# Side-chain swaps in a minibinder against a bacterial lipocalin

The target is a bacterial lipocalin from Sphingobacteriaceae.

Target sequence: MDGTVQSVNLEKFSGKWYSLSSIPTGFDNNWRETTQTYRINSKGYIDILTTYRRIKDRIQQSSTAKGFIVRGTNNAAWKIQFVWPFKSDYWIIELADDYSYAVVGHPKKKWLFILSRRPFLEPKLFQDIIRRCKDKGYNTDRLVSQDHEPENSQQRIDPTL

Starting binder sequence: MFTEADMTPELKKKFEIAVKFSKDYPSIMAGLTRDDKKQIFFNLDMDPYDIDNMVDVLERRMR

Co-folded model of the target and the binder:
Amino acid sequence: MDGTVQSVNLEKFSGKWYSLSSIPTGFDNNWRETTQTYRINSKGYIDILTTYRRIKDRIQQSSTAKGFIVRGTNNAAWKIQFVWPFKSDYWIIELADDYSYAVVGHPKKKWLFILSRRPFLEPKLFQDIIRRCKDKGYNTDRLVSQDHEPENSQQRIDPTL
Amino acid sequence: MFTEADMTPELKKKFEIAVKFSKDYPSIMAGLTRDDKKQIFFNLDMDPYDIDNMVDVLERRMR
């Protein structure tokens, strides 16, 4: 499949990913702290749980979808469905060897998600990912980044005093 | 206010798919939130810029 990674191990890809930057989809324009969690379903599709907050909203929201693997793509191209019976393409276009980050995009470059296992990426790596997405034809000027709170609301004790 | 008269042929084609769905499956449509309706148009490969307007017209037509 031209434009995707060669293969994806779905067990390694499963679990939680932070959405650090995206070309918005139209329904997520004001979301922040967005995560996507993938789980292999015993019926042969992928359960997708997205969690997010709207600007000024303290309550976490969620949305669900199903991912159907496109045969012959080594798990690298999916059809994603939010509301039966509608589906659209969902391509894994970059994936780190250690599964620490991934990029998911539309085949016609209409939207893009830069995903990480951690709520951040090292700045040099992040810029390299963006450059490669631009080289593939994505309009990276439209990327909108999201900050993520630390996983622990941790006490700020100044160690120098 | 955006109306059906403002739609390009491409938008109209996708809009009419959603209208037919609402007629064929009224119980499903009645249970959908606005976000669910946006996601229908996302799955119909609609330009993100157009989605809010399309849902507005769809909801007006469903009243």
């Amino acid at each position: 499949m031209d434009g995707t990674v060669q293969s994806v191990n779905l067990e390694k890809f499963s679990g939680k990913w932070y959405s650090l930057s995206s070309i918005p989809t139209g329904f997520d324009n004001n979301w922040r702290e967005t995560t996507q969690t993938y789980r292999i379903n015993s019926k042969g599709y992928i359960d997708i749980l997205t969690t997010y907050r709207r600007i000024k909203d303290r309550i976490q929201q969620s949305s669900t979808a199903k991912g159907f693997i496109v045969r012959g793509t080594n798990n690298a191209a999916w059809k994603i469905q939010f509301v039966w019976p509608f589906k659209s393409d969902y391509w894994i276009i970059e994936l780190a060897d250690d599964y620490s980050y991934a990029v998911v995009g539309h085949p016609k470059k209409k939207w893009l998600f830069i995903l990480s296992r951690r709520p951040f990426l090292e700045p040099k790596l992040f810029q390299d990912i963006i450059r490669r997405c631009k080289d593939k034809g994505y309009n990276t000027d439209r990327l909108v980044s999201q900050d993520h709170e630390p996983e622990n609301s941790q006490q700020r004790i100044d160690p120098t005093l | 206010m955006f109306t059906e008269a403002d739609m390009t042929p491409e938008l109209k084609k996708k809009f009419e798919i959603a209208v037919k769905f609402s007629k064929d499956y009224p119980s499903i449509m009645a249970g959908l939130t606005r976000d669910d309706k946006k996601q229908i148009f996302f799955n119909l490969d609609m330009d993100p810029y157009d989605i809010d307007n399309m849902v507005d017209v769809l909801e007006r037509r469903m009243r």

All structures and binding changes described here are computed predictions, not measurements.

## Phenylalanine 42 to tyrosine

Is swapping the binder's phenylalanine 42 to tyrosine likely to hurt the interaction? Yes, predicted binding falls sharply. Phe42 nestles among the target's Thr25, Phe27, Phe82 and Trp111, while the tyrosine design cannot be placed reliably. This largely nonpolar pocket probably accommodates a hydroxyl poorly. The starting design remains the baseline.

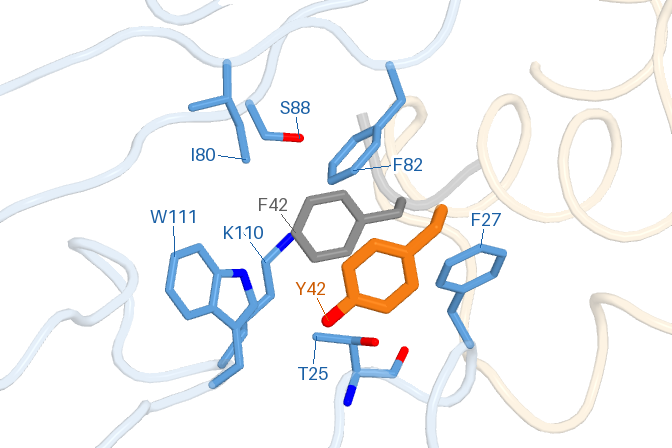
Phenylalanine 42 (gray) to tyrosine (orange), with target residues including Phe27, Phe82 and Trp111 in blue. The close-ups each come from a single predicted structure, whose polar contacts are dashed; the text counts only contacts that most of the models share.

## Isoleucine 40 to asparagine

Does isoleucine 40 to asparagine improve or worsen binding? It worsens predicted binding greatly. Ile40 rests against the target's Val83 and Phe86, and no convincing complex emerges with asparagine. A polar amide is presumably a poor partner for these greasy side chains.

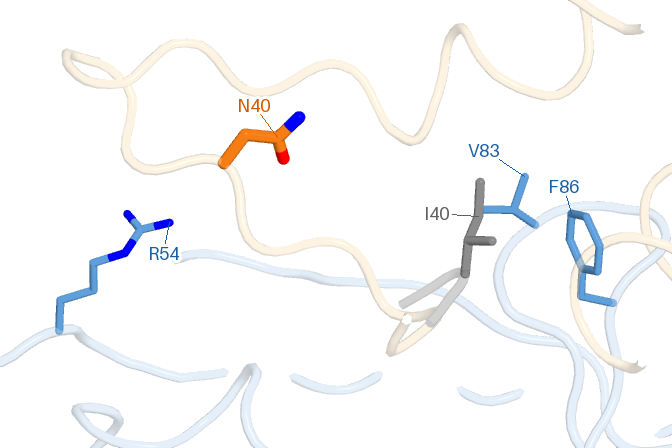
Isoleucine 40 to asparagine, overlaid on the baseline pose, with target Val83 and Phe86.

## Tyrosine 25 to leucine, aspartate 36 to tryptophan, asparagine 43 to threonine

Which way does binding move with tyrosine 25 to leucine, aspartate 36 to tryptophan and asparagine 43 to threonine? Steeply downward, in the prediction. In the baseline, Tyr25 meets target Trp84, Asp36 grazes target Val83, and Asn43 forms hydrogen bonds nearby. The new design has no dependable pose, and no single swap can be blamed.

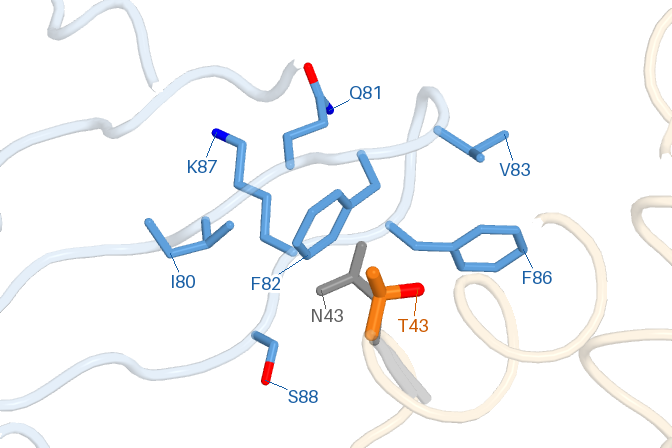
Asparagine 43 to threonine, with target residues including Ile80, Phe82, Phe86 and Ser88.

## Asparagine 43 to serine

Is it true that swapping asparagine 43 to serine leaves binding about equal? No, predicted binding improves, and this design becomes the baseline.

Asn43 hydrogen-bonds to the target's Ser88 and the backbone of its Ile80 and Phe82, and lies against its Phe86 and Lys87. Serine keeps only the Phe86 contact. Binder Gln39 also loses its hydrogen bond to target Ser63, while binder Phe42 gains contact with target Ser88. The smaller side chain may let that neighboring ring settle in, outweighing the lost bonds.

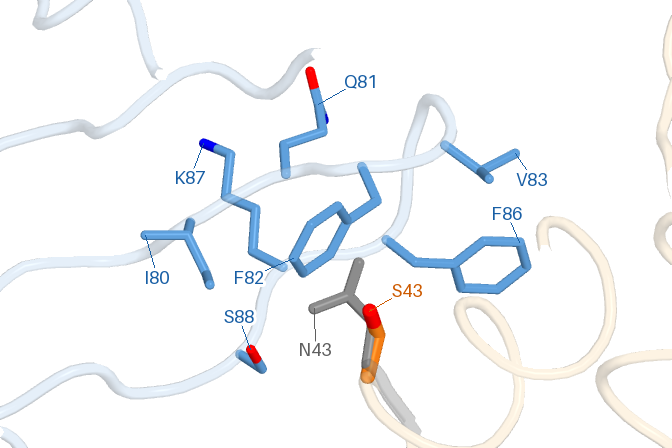
Asparagine 43 to serine, with target residues including Ile80, Phe82, Phe86 and Ser88.

## Proline 48 to leucine

What is the predicted effect of proline 48 to leucine? Negative. Pro48 sits against target Thr25, whereas leucine meets target Gly26 instead. The compact proline ring may fit better here, or help shape the binder's fourth helix.

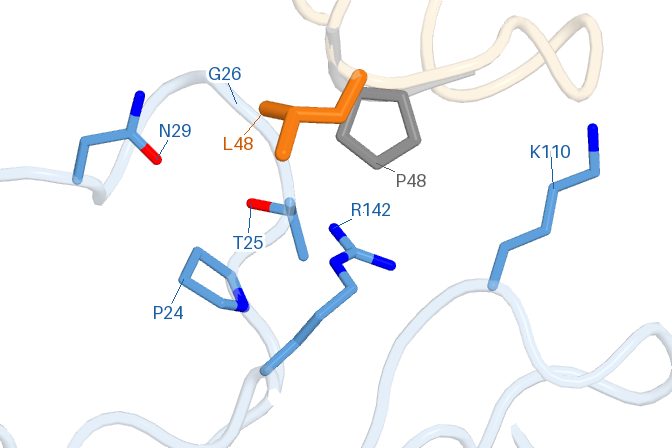
Proline 48 to leucine, with target residues including Thr25 and Gly26.

## Tyrosine 25 to phenylalanine

Would tyrosine 25 to phenylalanine impair recognition of the target? Yes, severely, according to the prediction. Tyr25, in a binder loop, leans on target Trp84, and without its hydroxyl the binder finds no reliable placement. That contact alone does not explain so large a loss.

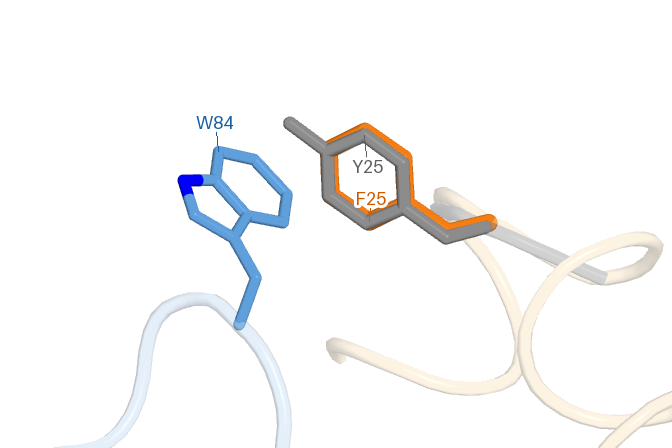
Tyrosine 25 to phenylalanine, overlaid on the baseline pose, with target Trp84.

## Tyrosine 49 to phenylalanine

Is tyrosine 49 to phenylalanine likely to hurt the interaction? No, predicted binding stays about the same, and the baseline stands. Tyr49 touches and hydrogen-bonds to target Arg142, while phenylalanine makes no lasting contact. That link appears dispensable.

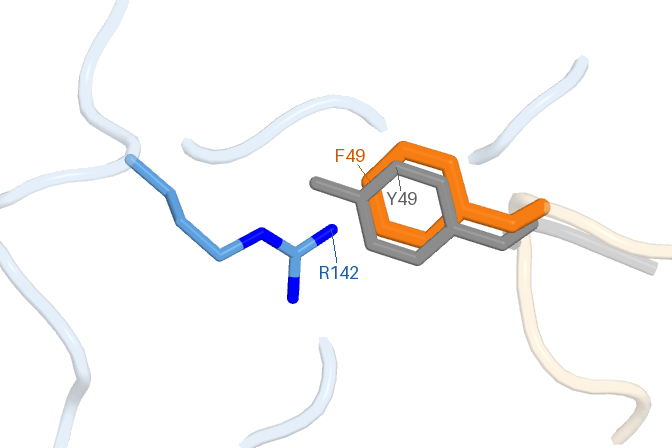
Tyrosine 49 to phenylalanine, with target Arg142.

## Phenylalanine 21 to leucine

Does phenylalanine 21 to leucine improve or worsen binding? It makes modelled binding much worse. From the binder's first helix, Phe21 covers the target's Trp84, Pro85 and Phe86; with leucine, the pose is uncertain. A broad ring seems to offer something that hydrophobicity alone does not.

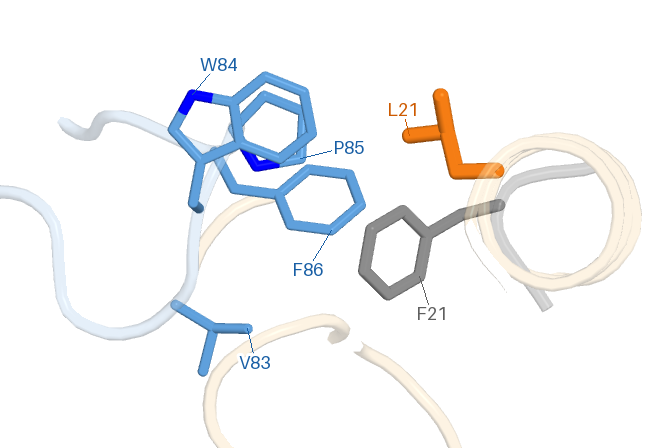
Phenylalanine 21 to leucine, with target Val83, Trp84, Pro85 and Phe86.

## Aspartate 36 to glutamine

Which way does binding move with aspartate 36 to glutamine? Upward, by prediction, so Gln36 joins Ser43 in the baseline. Aspartate only brushes target Val83, while glutamine settles against it. A longer, uncharged side chain plausibly reaches this nonpolar surface more easily.

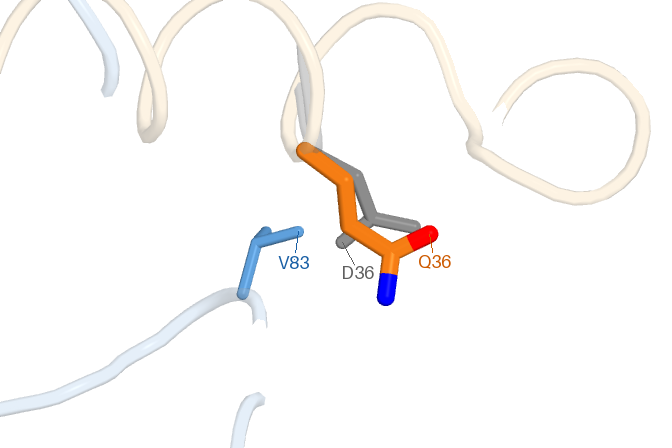
Aspartate 36 to glutamine, with target Val83.

## Phenylalanine 42 to methionine

Does the phenylalanine 42 to methionine design bind about as well as the baseline? No, it is predicted to bind worse. Methionine retains contact with the target's Thr25 and Phe82 but loses its Phe27, Ser88 and Trp111. The slender chain apparently fills the pocket less fully than the ring.

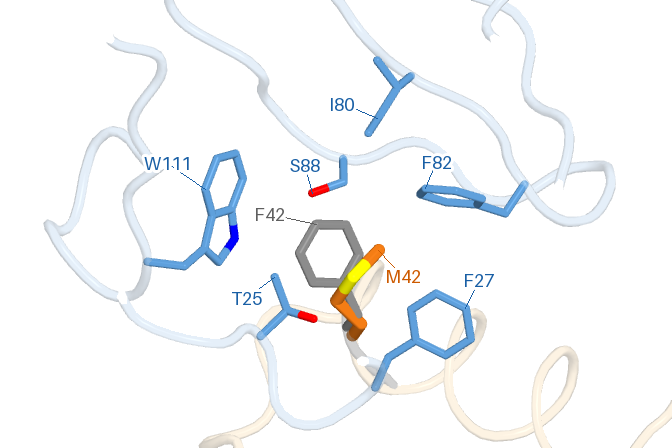
Phenylalanine 42 to methionine, with target residues including Thr25, Phe27, Phe82 and Trp111.

## Tyrosine 25 to tryptophan, glutamine 39 to tryptophan, proline 48 to glutamine

What is the predicted effect of combining tyrosine 25 to tryptophan, glutamine 39 to tryptophan and proline 48 to glutamine? Strongly negative. Position 25 still meets target Trp84, and position 39 still meets target Phe27 and Phe82. Gln48, however, trades proline's fit against target Thr25 for glancing contacts, and binder Phe42 loses target Phe82. The swaps together may unseat that ring.

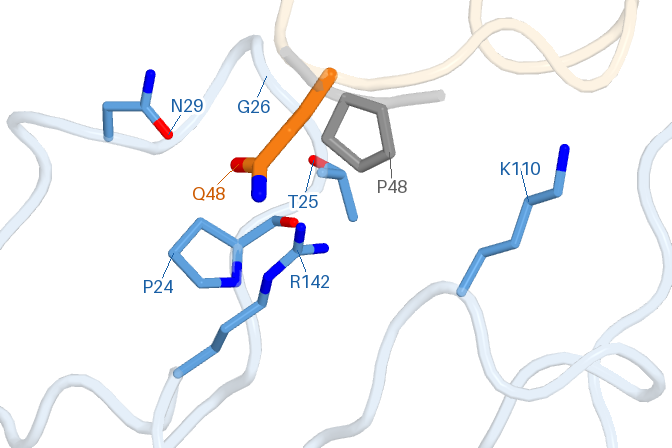
Proline 48 to glutamine, with target residues including Pro24, Thr25, Gly26 and Asn29.

## Aspartate 35 to threonine, methionine 46 to valine, tyrosine 49 to glutamate

Would aspartate 35 to threonine, methionine 46 to valine and tyrosine 49 to glutamate together impair recognition? No, it is predicted to improve, and all three enter the baseline.

Position 35 gives up a salt bridge to target Arg54 and now skims the target's Phe27, Trp31 and Tyr52. Before and after, position 46 has no stable contact and position 49 scarcely reaches target Arg142. The benefit may arise elsewhere: binder Gln39 regains its hydrogen bond to target Ser63, and binder Asp45 and Asp47 gain salt bridges to target Lys108 and Lys110, respectively. No one swap can take the credit.

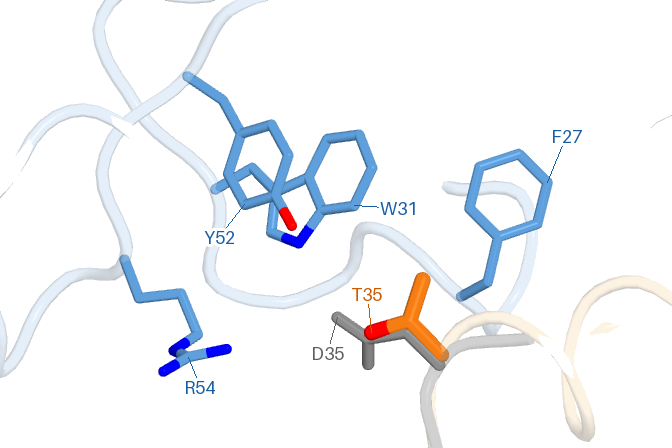
Aspartate 35 to threonine, with target Phe27, Trp31, Tyr52 and Arg54.

## Isoleucine 40 to alanine

Is isoleucine 40 to alanine likely to hurt the interaction? Yes, predicted binding weakens. Alanine keeps isoleucine's contact with target Phe86 but no longer reaches target Val83. Alongside the asparagine result, this suggests a need for nonpolar bulk.

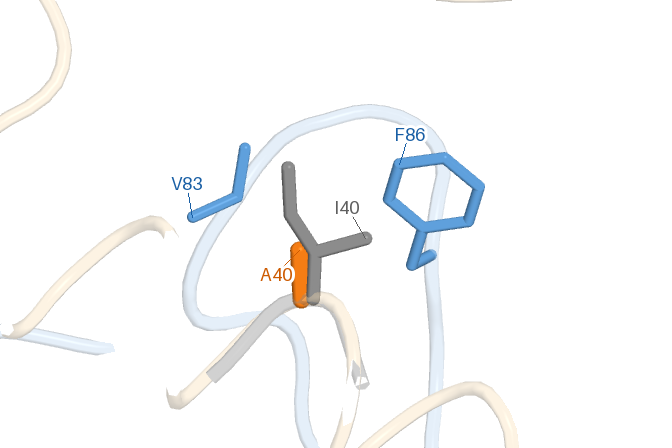
Isoleucine 40 to alanine, with target Val83 and Phe86.

## Methionine 1 to glutamine

Does methionine 1 to glutamine improve or worsen binding? Neither; the prediction is neutral, and methionine stays. Neither side chain makes a lasting target contact from this end of the binder.

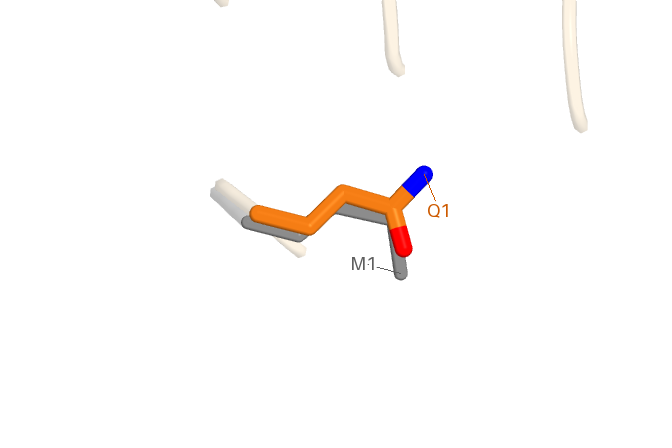
Methionine 1 to glutamine, with no target residue near enough to draw.

## Tyrosine 25 to tryptophan

Which way does binding move with tyrosine 25 to tryptophan alone? Predicted binding stays flat, so tyrosine remains. Either ring lies against target Trp84, which suggests that this swap was not by itself behind the earlier loss in combination.

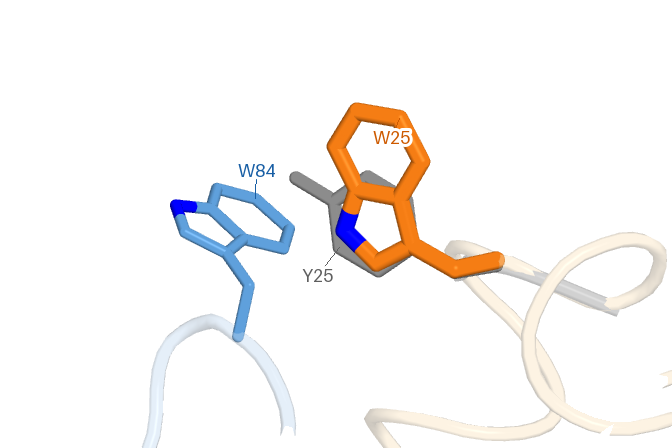
Tyrosine 25 to tryptophan, with target Trp84.

## Tyrosine 25 to histidine

Do the tyrosine 25 to histidine design and the baseline bind about equally? Yes, as modelled, and the baseline is kept. Histidine also preserves the contact with target Trp84. Like tyrosine and tryptophan, it has a polar group that phenylalanine lacks. That may matter, though phenylalanine was tried on an earlier baseline.

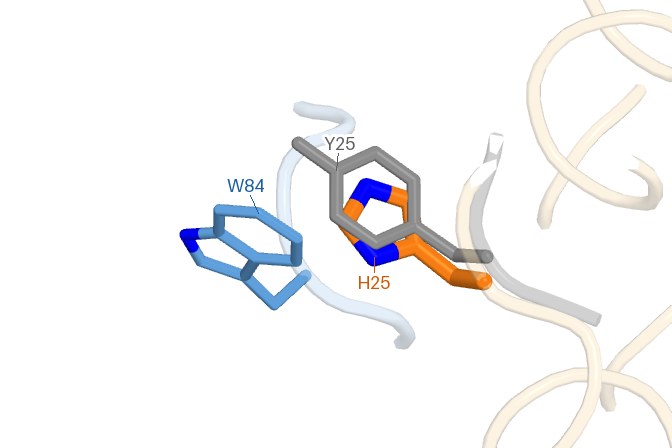
Tyrosine 25 to histidine, with target Trp84.

## Phenylalanine 21 to isoleucine

What is the expected effect of phenylalanine 21 to isoleucine? Negative. Isoleucine holds on to the target's Pro85 and Phe86 but loses its Trp84. As with leucine, a branched chain seems unable to replace the ring's flat surface.

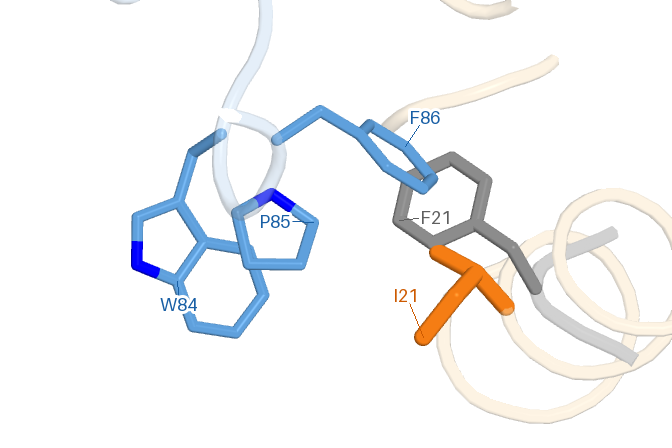
Phenylalanine 21 to isoleucine, with target Trp84, Pro85 and Phe86.

## Aspartate 52 to threonine

Would aspartate 52 to threonine impair recognition? No, it is predicted to hold steady, and the swap is not kept. Aspartate lightly brushes the target's Gly26 and Asn29, and threonine only Gly26, so little seems to be at stake.

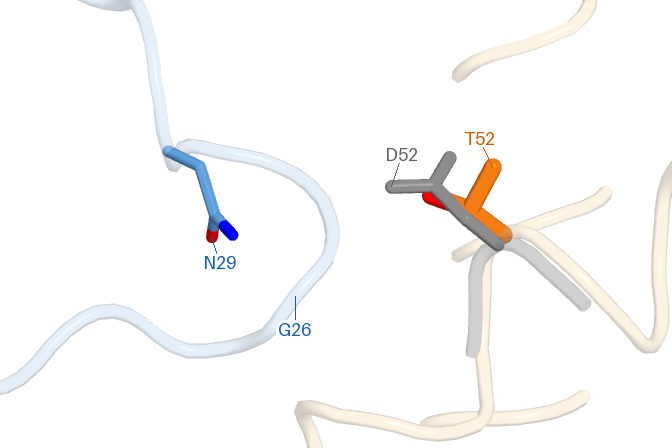
Aspartate 52 to threonine, with target Gly26 and Asn29.

## Glutamine 36 to asparagine

Is glutamine 36 to asparagine likely to hurt the interaction? Yes, predicted binding drops steeply, leaving no trustworthy pose. The shorter amide may lose glutamine's contact with target Val83. Yet earlier designs dock with the similarly short aspartate, so reach cannot fully explain the drop.

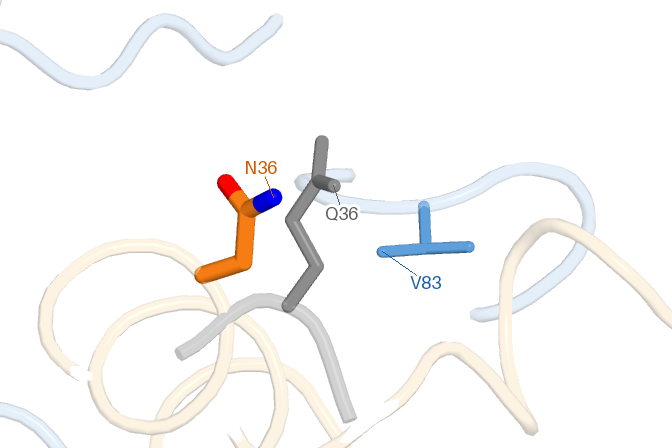
Glutamine 36 to asparagine, overlaid on the baseline pose, with target Val83.

## What does this target want from a binder?

The best design carries aspartate 35 to threonine, aspartate 36 to glutamine, asparagine 43 to serine, methionine 46 to valine and tyrosine 49 to glutamate. It is predicted to bind far better than the start, with a confidently modelled interface.

Its sequence is: MFTEADMTPELKKKFEIAVKFSKDYPSIMAGLTRTQKKQIFFSLDVDPEDIDNMVDVLERRMR

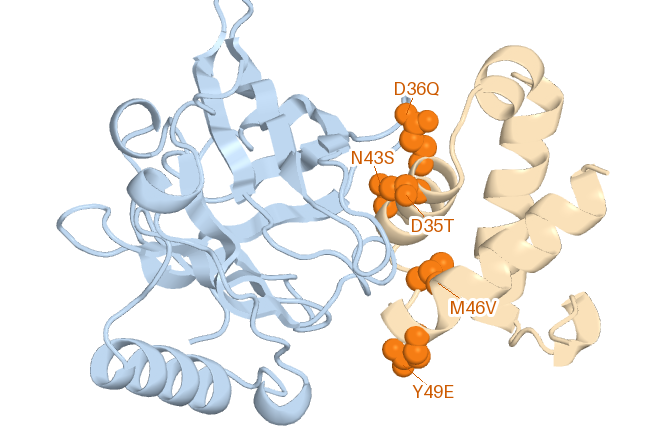
The final complex, with the target pale blue, the binder pale orange and side chains that differ from the start as orange spheres.

The predictions favor close packing around the target's loop from Val83 to Phe86. On the binder, that means phenylalanine at 21, bulky nonpolar isoleucine at 40, glutamine at 36, a small serine at 43, and a ring bearing a polar group at 25. They also favor phenylalanine at 42, in the pocket lined by target Phe27, Phe82 and Trp111, and proline at 48 against target Thr25. Binder Asp45 and Asp47 complement the target's Lys108 and Lys110, although no swap tests them directly.

Binder positions 1, 49 and 52 tolerate the changes tried. The predictions argue against replacing the rings at 21 or 42 with aliphatic chains, adding a hydroxyl at 42 or removing the one at 25, making 40 small or polar, shortening 36 to asparagine, and putting leucine at 48.